# Mutating a minibinder against a Brachyspira DUF4406 protein

The target is a DUF4406 domain-containing protein from Brachyspira.

Target sequence: MEKIKIYLSGAITGRENYEQEFYEARDKVADFMKSRNIDCEVIVPCDYDYLNKTGIWEEYLKNDIKLLLDSDCLIDIENESYESKGAMLEKRICLSLGIPKYASIKYNM

Starting binder: MKIDIEELQKIAKETAKKVLGKDVKFKKLLTVEDRFYPNLFYTKLKHIKLSDDLYVNIYKDKEGIYAVVIDDAETDKNYGFEFEEV

In silico complex, binder last:
Amino acid sequence: MEKIKIYLSGAITGRENYEQEFYEARDKVADFMKSRNIDCEVIVPCDYDYLNKTGIWEEYLKNDIKLLLDSDCLIDIENESYESKGAMLEKRICLSLGIPKYASIKYNM
Amino acid sequence: MKIDIEELQKIAKETAKKVLGKDVKFKKLLTVEDRFYPNLFYTKLKHIKLSDDLYVNIYKDKEGIYAVVIDDAETDKNYGFEFEEV
């Protein structure tokens, strides 16, 4: 059986420390899942920025949506993501497609 | 529209009855942790758009046990209910 793929959603544009915010969330999610004996792969979008060869914002979004669609669920890292158009779009995609989304890691950590 | 937890439970129950074609009874509210487990590991039976702001996912936990998760798109909150087949 394949691992559970968990896509992390959060605010990126205009945030100096967004990578640290994502990696801290990744570690918390991984620890939570390990404590429950759940084998998982946590997908951090910025790890895939190399796929965007043009640097165009729309290409980042397109690639992120592909990662989301290949994932089993979404976790919102809640780093002021309610102000992020990309993060809000990703959550709306989950709602529309029935992809499970979890509103907050902070409730579990 | 303001919907309290009792009304959401009624919505969850009636949606489950309609989808499953059988009567169910409420067992418990799912904790934040319990709501996340059904979405990750249970077999999803149905995804339903009730309105622009309300989405329902129905999962089978184990034989005769169902989880119903209601997502409120306006508040970005979800609510979980566990039902048992009558």

The structures and effects described here are unverified predictions from a structural model, not measurements.

## Helix 2 and the edges of the binder's sheet

The first design mutates the binder by Val24→Leu/Val32→Asp, and predicted affinity holds about steady. Position 24, in strand 1, has no lasting contact with the target as either residue. Val32, in helix 2, only grazes the target's Tyr107 and Asn108, and aspartate loses even that, so there is apparently little to give up. The starting binder remains the running best.

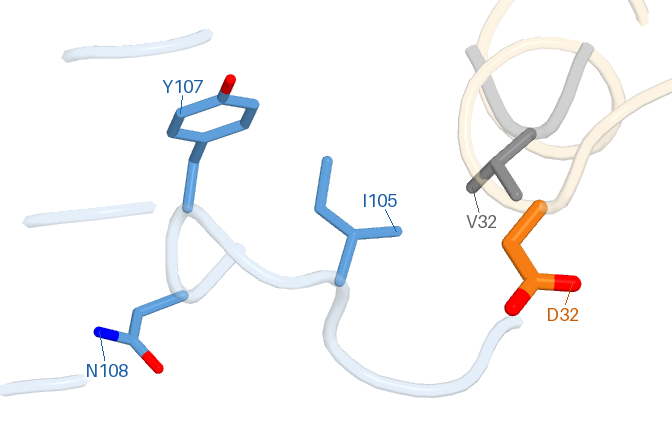
Val32→Asp near the target's Ile105, Tyr107 and Asn108, with the old side chain gray, the new one orange and target residues blue. Dashes in these pictures mark polar contacts in a single prediction; the text goes by what most predictions agree on, which may be fewer bonds.

Asp76→Leu registers as a possible loss of affinity. In strand 5, the binder's Asp76 forms salt bridges with the target's Lys91 and Lys101, despite lying near the target's own Asp76. Leucine removes that like-charge repulsion but cannot pair with a lysine, and the model no longer places the binder reliably. The attraction seems to outweigh the repulsion, and aspartate stays.

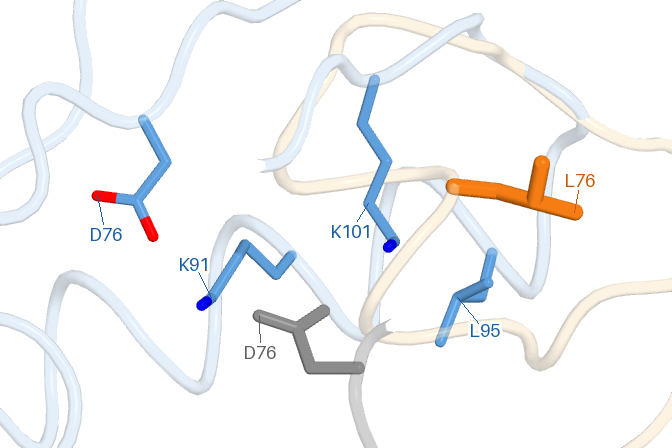
Asp76→Leu, overlaid on the earlier pose, with the target's Asp76, Lys91, Leu95 and Lys101.

The Val32→Leu variant is predicted to bind about as well as the running best. The longer side chain merely brushes the target's Asn108, which suggests that extra hydrophobic bulk finds little to cover here. The mutation is not kept.

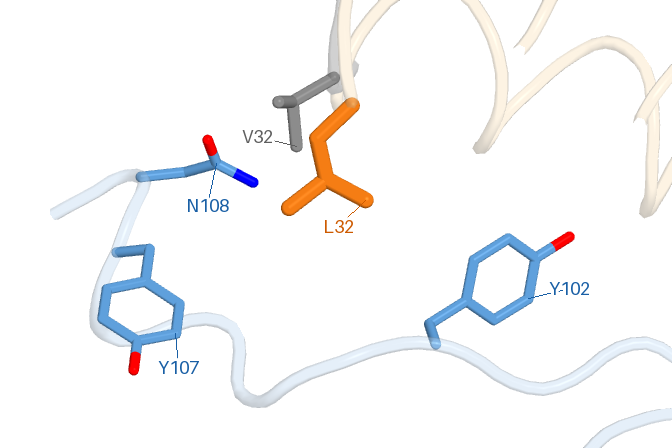
Val32→Leu near the target's Tyr102, Tyr107 and Asn108.

The Arg35→Leu/His47→Met substitutions reduce predicted affinity. The binder's Arg35, in helix 2, makes only glancing contact with the target's Tyr102. His47, in strand 2, hydrogen-bonds to the backbone of the target's Leu95 and Ser96 and rests against Gly98. Methionine cannot replace those bonds, a plausible reason why the bound position becomes uncertain, although the paired mutations share the result. Both are dropped.

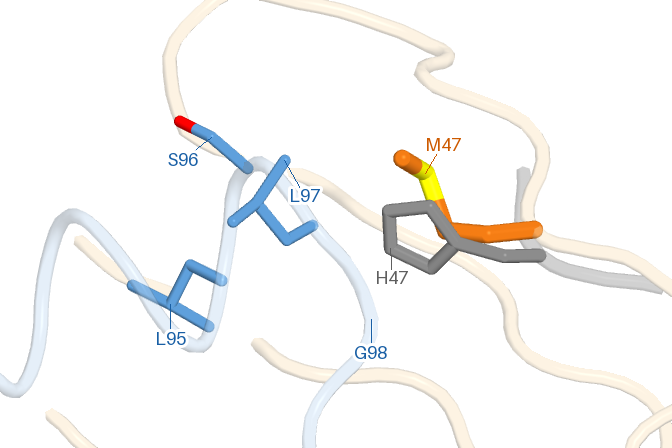
His47→Met beside the target's Leu95, Ser96, Leu97 and Gly98.

Should Phe41→Gln/Asp76→Thr be adopted, the target is expected to be held more weakly. The binder's Phe41, in helix 2, lies against the target's Ile38, a hydrophobic contact that suits glutamine poorly. Threonine at 76 is polar but, like leucine, has no charge to offer the target's lysines. Either change could account for the poorly defined complex, and the starting binder stands.

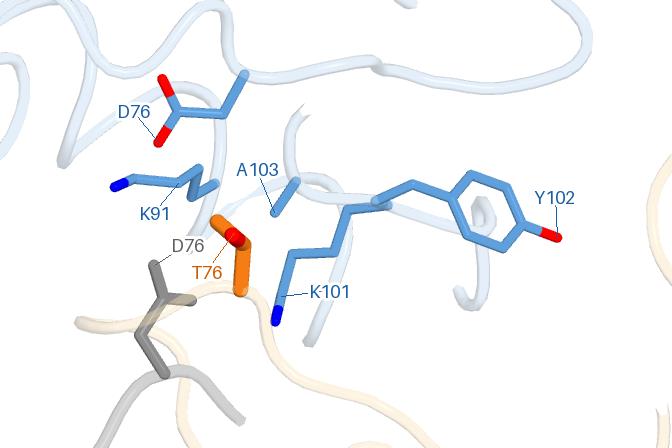
Asp76→Thr with the target's Asp76, Lys91, Lys101, Tyr102 and Ala103.

## The target's Leu95 helix and the loop beyond it

With Tyr55→Glu/Ala73→Val introduced, predicted affinity falls. The binder's Tyr55, in strand 3, leans on the target's Leu95, while Ala73, in a loop, just reaches the target's Arg92 and Leu95. Glutamate puts a charge where a ring covered a hydrophobic side chain, and valine adds bulk nearby. The model yields no dependable arrangement that would separate these effects, and neither mutation is kept.

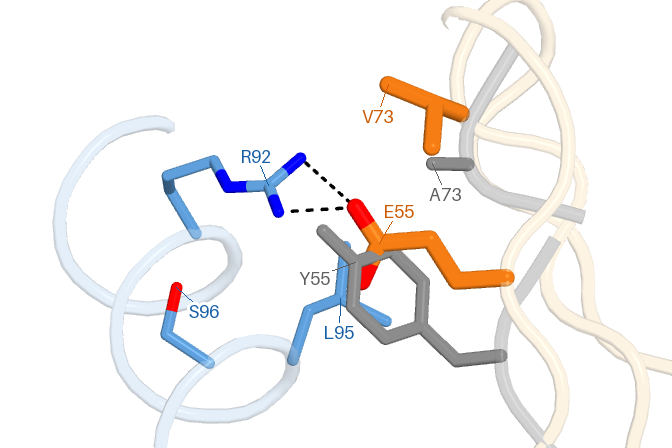
Tyr55→Glu/Ala73→Val facing the target's Arg92, Leu95 and Ser96.

Arg35→Lys appears to leave predicted affinity unchanged. Both side chains are long and positively charged, and both only skim the target's Tyr102, so the exchange alters little in this setting. The running best keeps its arginine.

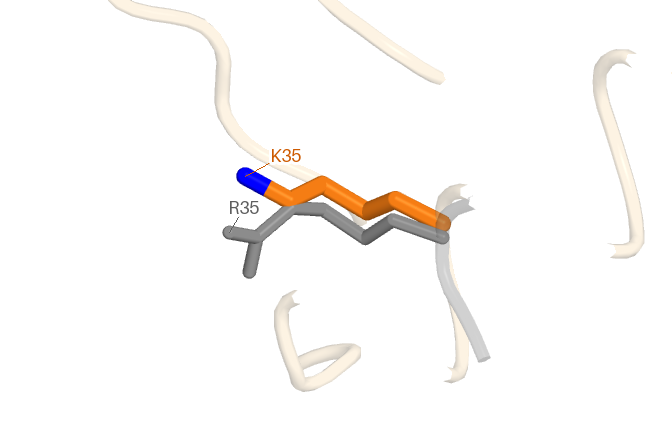
Arg35→Lys, with no target residue close enough to be drawn.

The Tyr55→Val variant is predicted to bind worse, and its placement on the target is uncertain. This single mutation shows that position 55 matters in its own right. Valine is hydrophobic but short and branched, so it probably cannot cover the target's Leu95 as a broad aromatic ring does. Tyrosine stays.

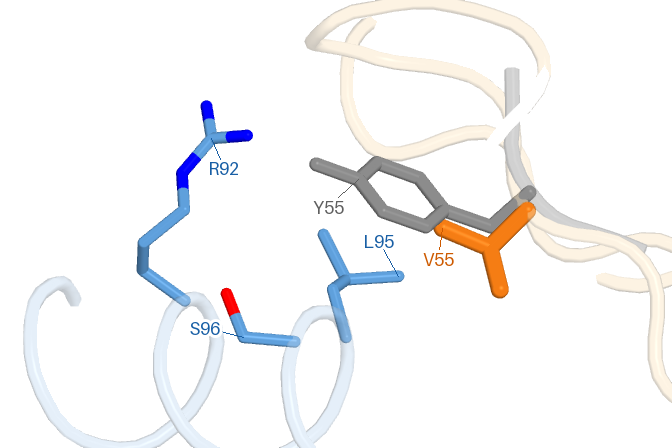
Tyr55→Val facing the target's Arg92, Leu95 and Ser96.

The Lys44→Ile/His47→Ala substitutions lower predicted affinity. Both positions lie in the binder's strand 2, where Lys44 hydrogen-bonds to the backbone of the target's Gly98, and His47 to that of Leu95 and Ser96. Carbonyl groups exposed at the end of a helix favor hydrogen-bond donors, and neither new side chain provides one. This may explain why no clear binding mode emerges, though it does not show which loss matters more. The starting binder is still the running best.

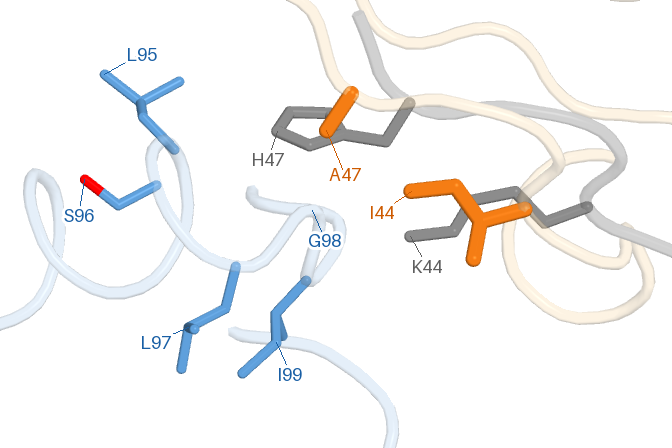
Lys44→Ile/His47→Ala along the target's Leu95, Ser96, Leu97, Gly98 and Ile99.

## The target's hydrophobic patch and Arg36

Should Leu40→Phe be adopted, the model expects the target to be held about equally tightly. In the binder's helix 2, phenylalanine meets the target's Ile4 and Cys73 just as leucine does, while the binder's Phe36 loses a backbone hydrogen bond to the target's Tyr102. The patch seems to accept a larger hydrophobic group without rewarding it, and leucine is retained.

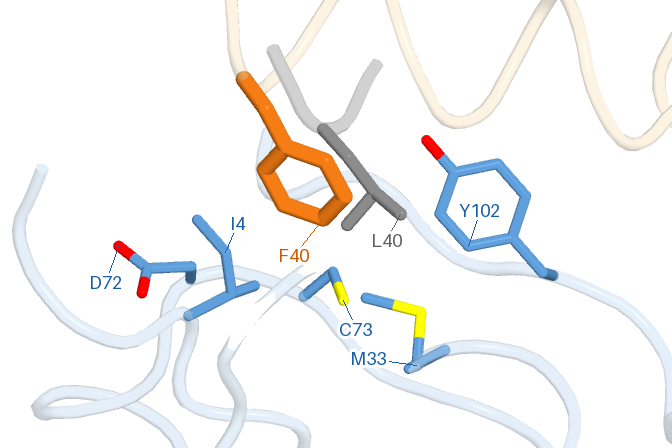
Leu40→Phe among the target's Ile4, Met33, Asp72, Cys73 and Tyr102.

With Asn39→Thr/Leu40→Asp introduced, computed affinity drops. The binder's Asn39 lies against the target's Pro100 and Tyr102, and threonine changes the shape of that contact. Aspartate at 40 would press a charge against the target's Ile4 and Cys73, where shedding its water should be costly. That is a likely cause of the unresolved docking, but threonine may contribute. Both mutations are discarded.

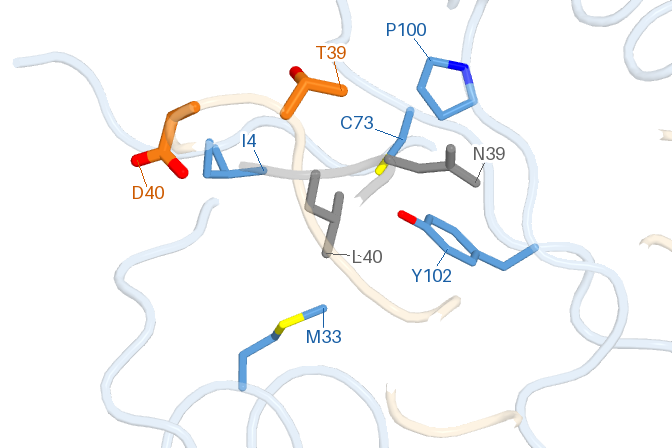
Asn39→Thr/Leu40→Asp, overlaid on the earlier pose, with the target's Ile4, Met33, Cys73, Pro100 and Tyr102.

Leu40→Ile looks neutral for predicted affinity. Isoleucine keeps the contact with the target's Ile4 but loses Cys73, and elsewhere the binder's His47 settles against the target's Leu97. Together with the phenylalanine result, this suggests that hydrophobic character matters more than exact shape at position 40. The running best is unchanged.

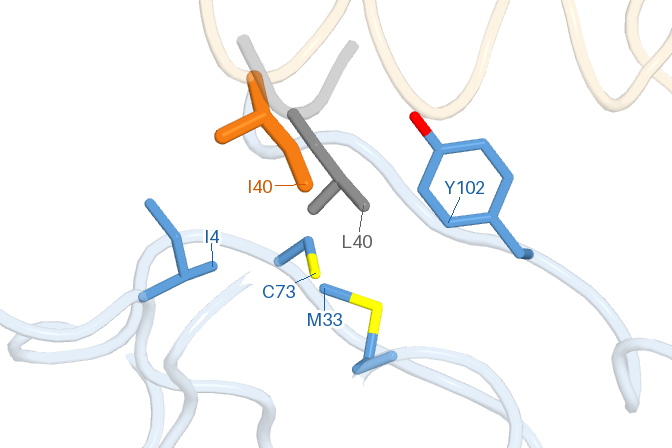
Leu40→Ile among the target's Ile4, Met33, Cys73 and Tyr102.

The Phe36→Val/Tyr55→Ile variant binds the target worse in the model. The binder's Phe36, in helix 2, sits against the target's Tyr102 and hydrogen-bonds to it through the backbone, while Tyr55 covers the target's Leu95. Both rings give way to smaller, branched side chains that may not reach their partners, and the complex becomes ill-defined. Because shortening Tyr55 alone is already unfavorable, Val36 cannot be judged separately. Neither is kept.

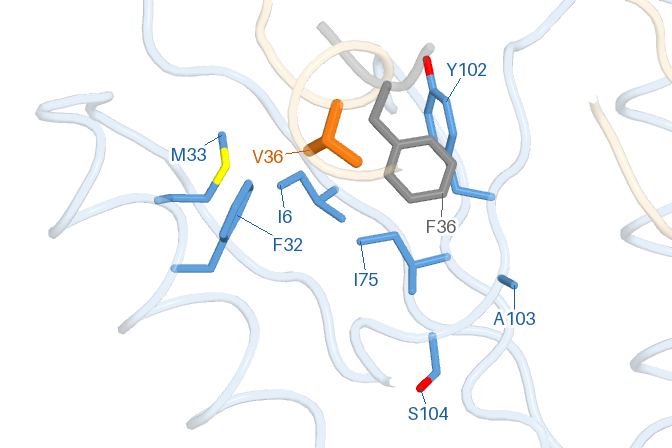
Phe36→Val among the target's Ile6, Phe32, Met33, Ile75 and Tyr102.

The Glu33→Arg/Tyr55→Glu substitutions weaken predicted binding and leave the binder's position in doubt. Its Glu33, in helix 2, touches the target's Phe32 and forms a salt bridge with the target's Arg36, so arginine would turn attraction into repulsion. Yet the design also removes Tyr55, which could be enough by itself. The starting binder remains the running best.

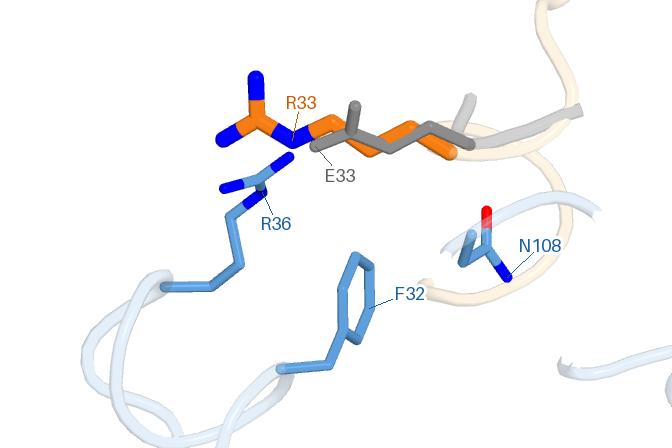
Glu33→Arg, overlaid on the earlier pose, with the target's Phe32, Arg36 and Asn108.

Should Glu33→Tyr/Arg35→Leu be adopted, the predicted hold on the target stays about the same. Tyrosine gives up the salt bridge but lies against the target's Phe32 and Arg36. Leucine at 35 contacts the target's Tyr102 and makes a backbone hydrogen bond to it, while the binder's Phe36 loses its own. Gains and losses apparently balance, and the pair is not carried forward. Leucine's acceptance here points toward His47→Met as the liability in the earlier Arg35→Leu/His47→Met design.

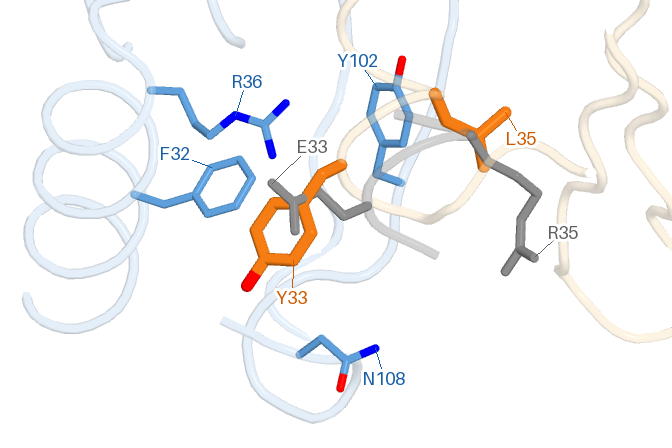
Glu33→Tyr/Arg35→Leu with the target's Phe32, Arg36, Tyr102 and Asn108.

## Around the target's Tyr102

With Val32→Asp/Asn39→Glu introduced, predicted affinity rises sharply. Glutamate keeps asparagine's contacts with the target's Pro100 and Tyr102 and adds a hydrogen bond to Tyr102, plausibly through its longer reach and strongly accepting carboxylate. The binder's Arg35 now lies against that tyrosine and hydrogen-bonds to the backbone of the target's Lys101. In exchange, the binder's Phe36 loses its backbone bond and its Asp76 loses the bridge to Lys101.

Asp32 only grazes the target's Tyr102 and Ala103, and it made little difference alongside Val24→Leu. Glu39 is therefore the likelier source of the gain, although the two may cooperate. This design becomes the running best.

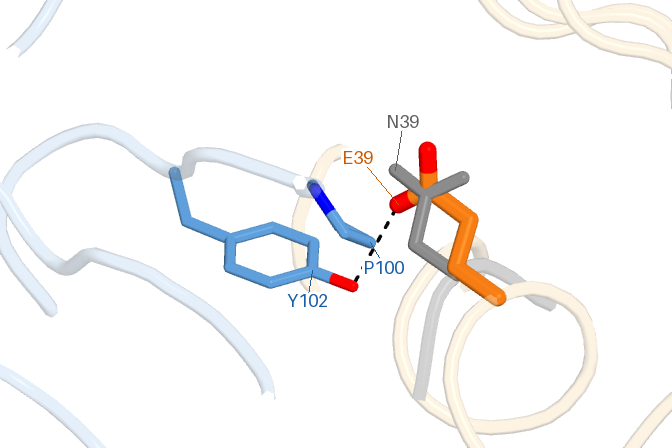
Asn39→Glu beside the target's Pro100 and Tyr102.

Phe36→Met, made on this new background, registers as a possible gain in affinity. In the running best, the binder's Phe36 contacts the target's Met33 and Tyr102. Methionine keeps both and also reaches the target's Phe32, suggesting that a long, flexible side chain fits this hydrophobic site better than a rigid ring. The prediction improves even though the binder's Asn78 loses a hydrogen bond to the target's Lys101, and this variant becomes the running best.

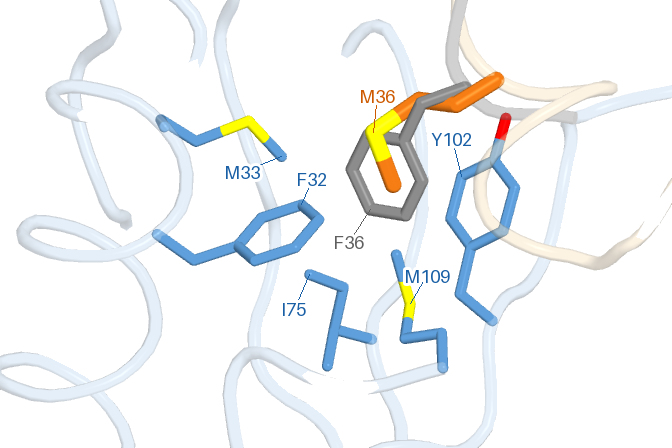
Phe36→Met among the target's Phe32, Met33, Ile75, Tyr102 and Met109.

The Glu39→Val variant is predicted to bind far worse. Valine still touches the target's Pro100 and Tyr102 but cannot hydrogen-bond through its side chain. The binder's Arg35 also loses its contacts with the target's Lys101 and Tyr102, and the return of the Asp76 salt bridge to Lys101 does not compensate. Glutamate thus appears to support a small polar network that hydrophobic contact cannot replace, and it stays.

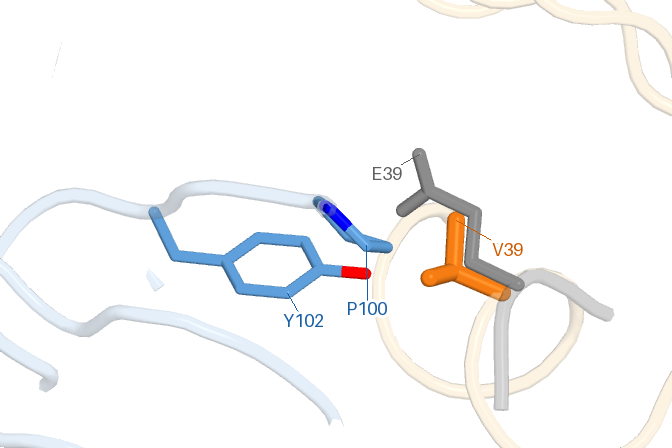
Glu39→Val beside the target's Pro100 and Tyr102.

## What the target asks of a binder

The best design overall carries Val32→Asp/Phe36→Met/Asn39→Glu. It is predicted to bind far better than the starting binder, through a confidently modelled interface.

Final binder: MKIDIEELQKIAKETAKKVLGKDVKFKKLLTDEDRMYPELFYTKLKHIKLSDDLYVNIYKDKEGIYAVVIDDAETDKNYGFEFEEV

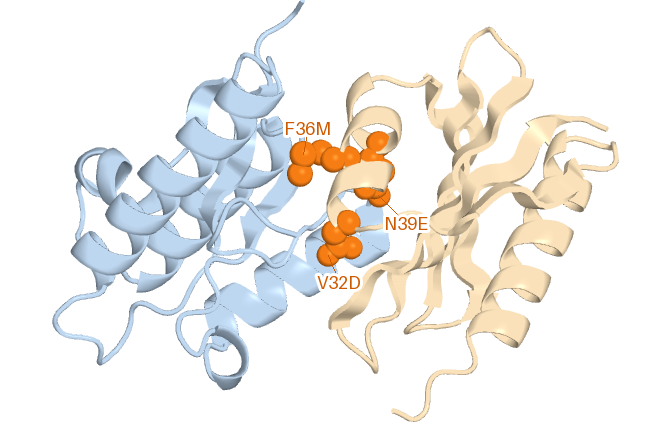
The final complex, with the target pale blue, the binder pale orange and the side chains that differ from the start shown as orange spheres.

In the binder's helix 2, the predictions favor glutamate at 39 to hydrogen-bond with the target's Tyr102, supported by Arg35. They favor a long, flexible hydrophobic residue at 36, with methionine reaching the target's Phe32, Met33 and Tyr102. Leucine, isoleucine and phenylalanine all serve at 40, against the target's Ile4, and Phe41 extends the hydrophobic contact. Position 32 is permissive. Glu33 pairs with the target's Arg36, though tyrosine is tolerated there alongside Leu35.

On the binder's sheet, the predictions favor the aromatic Tyr55 over the target's Leu95 and a negative charge at 76 facing the target's Lys91. Hydrogen-bond donors at 44 and 47 suit the target backbone around Ser96 and Gly98, although neither position is tested alone. The binder's Asp53 and Asp71, never mutated, add salt bridges to the target's Arg92 and Lys101.

The clearest changes to avoid are valine at 39, a small side chain at 55 and loss of the charge at 76. On the weaker evidence of paired mutations, the predictions also disfavor a charge at 40, a positive residue at 33 and nonpolar replacements at 44 and 47.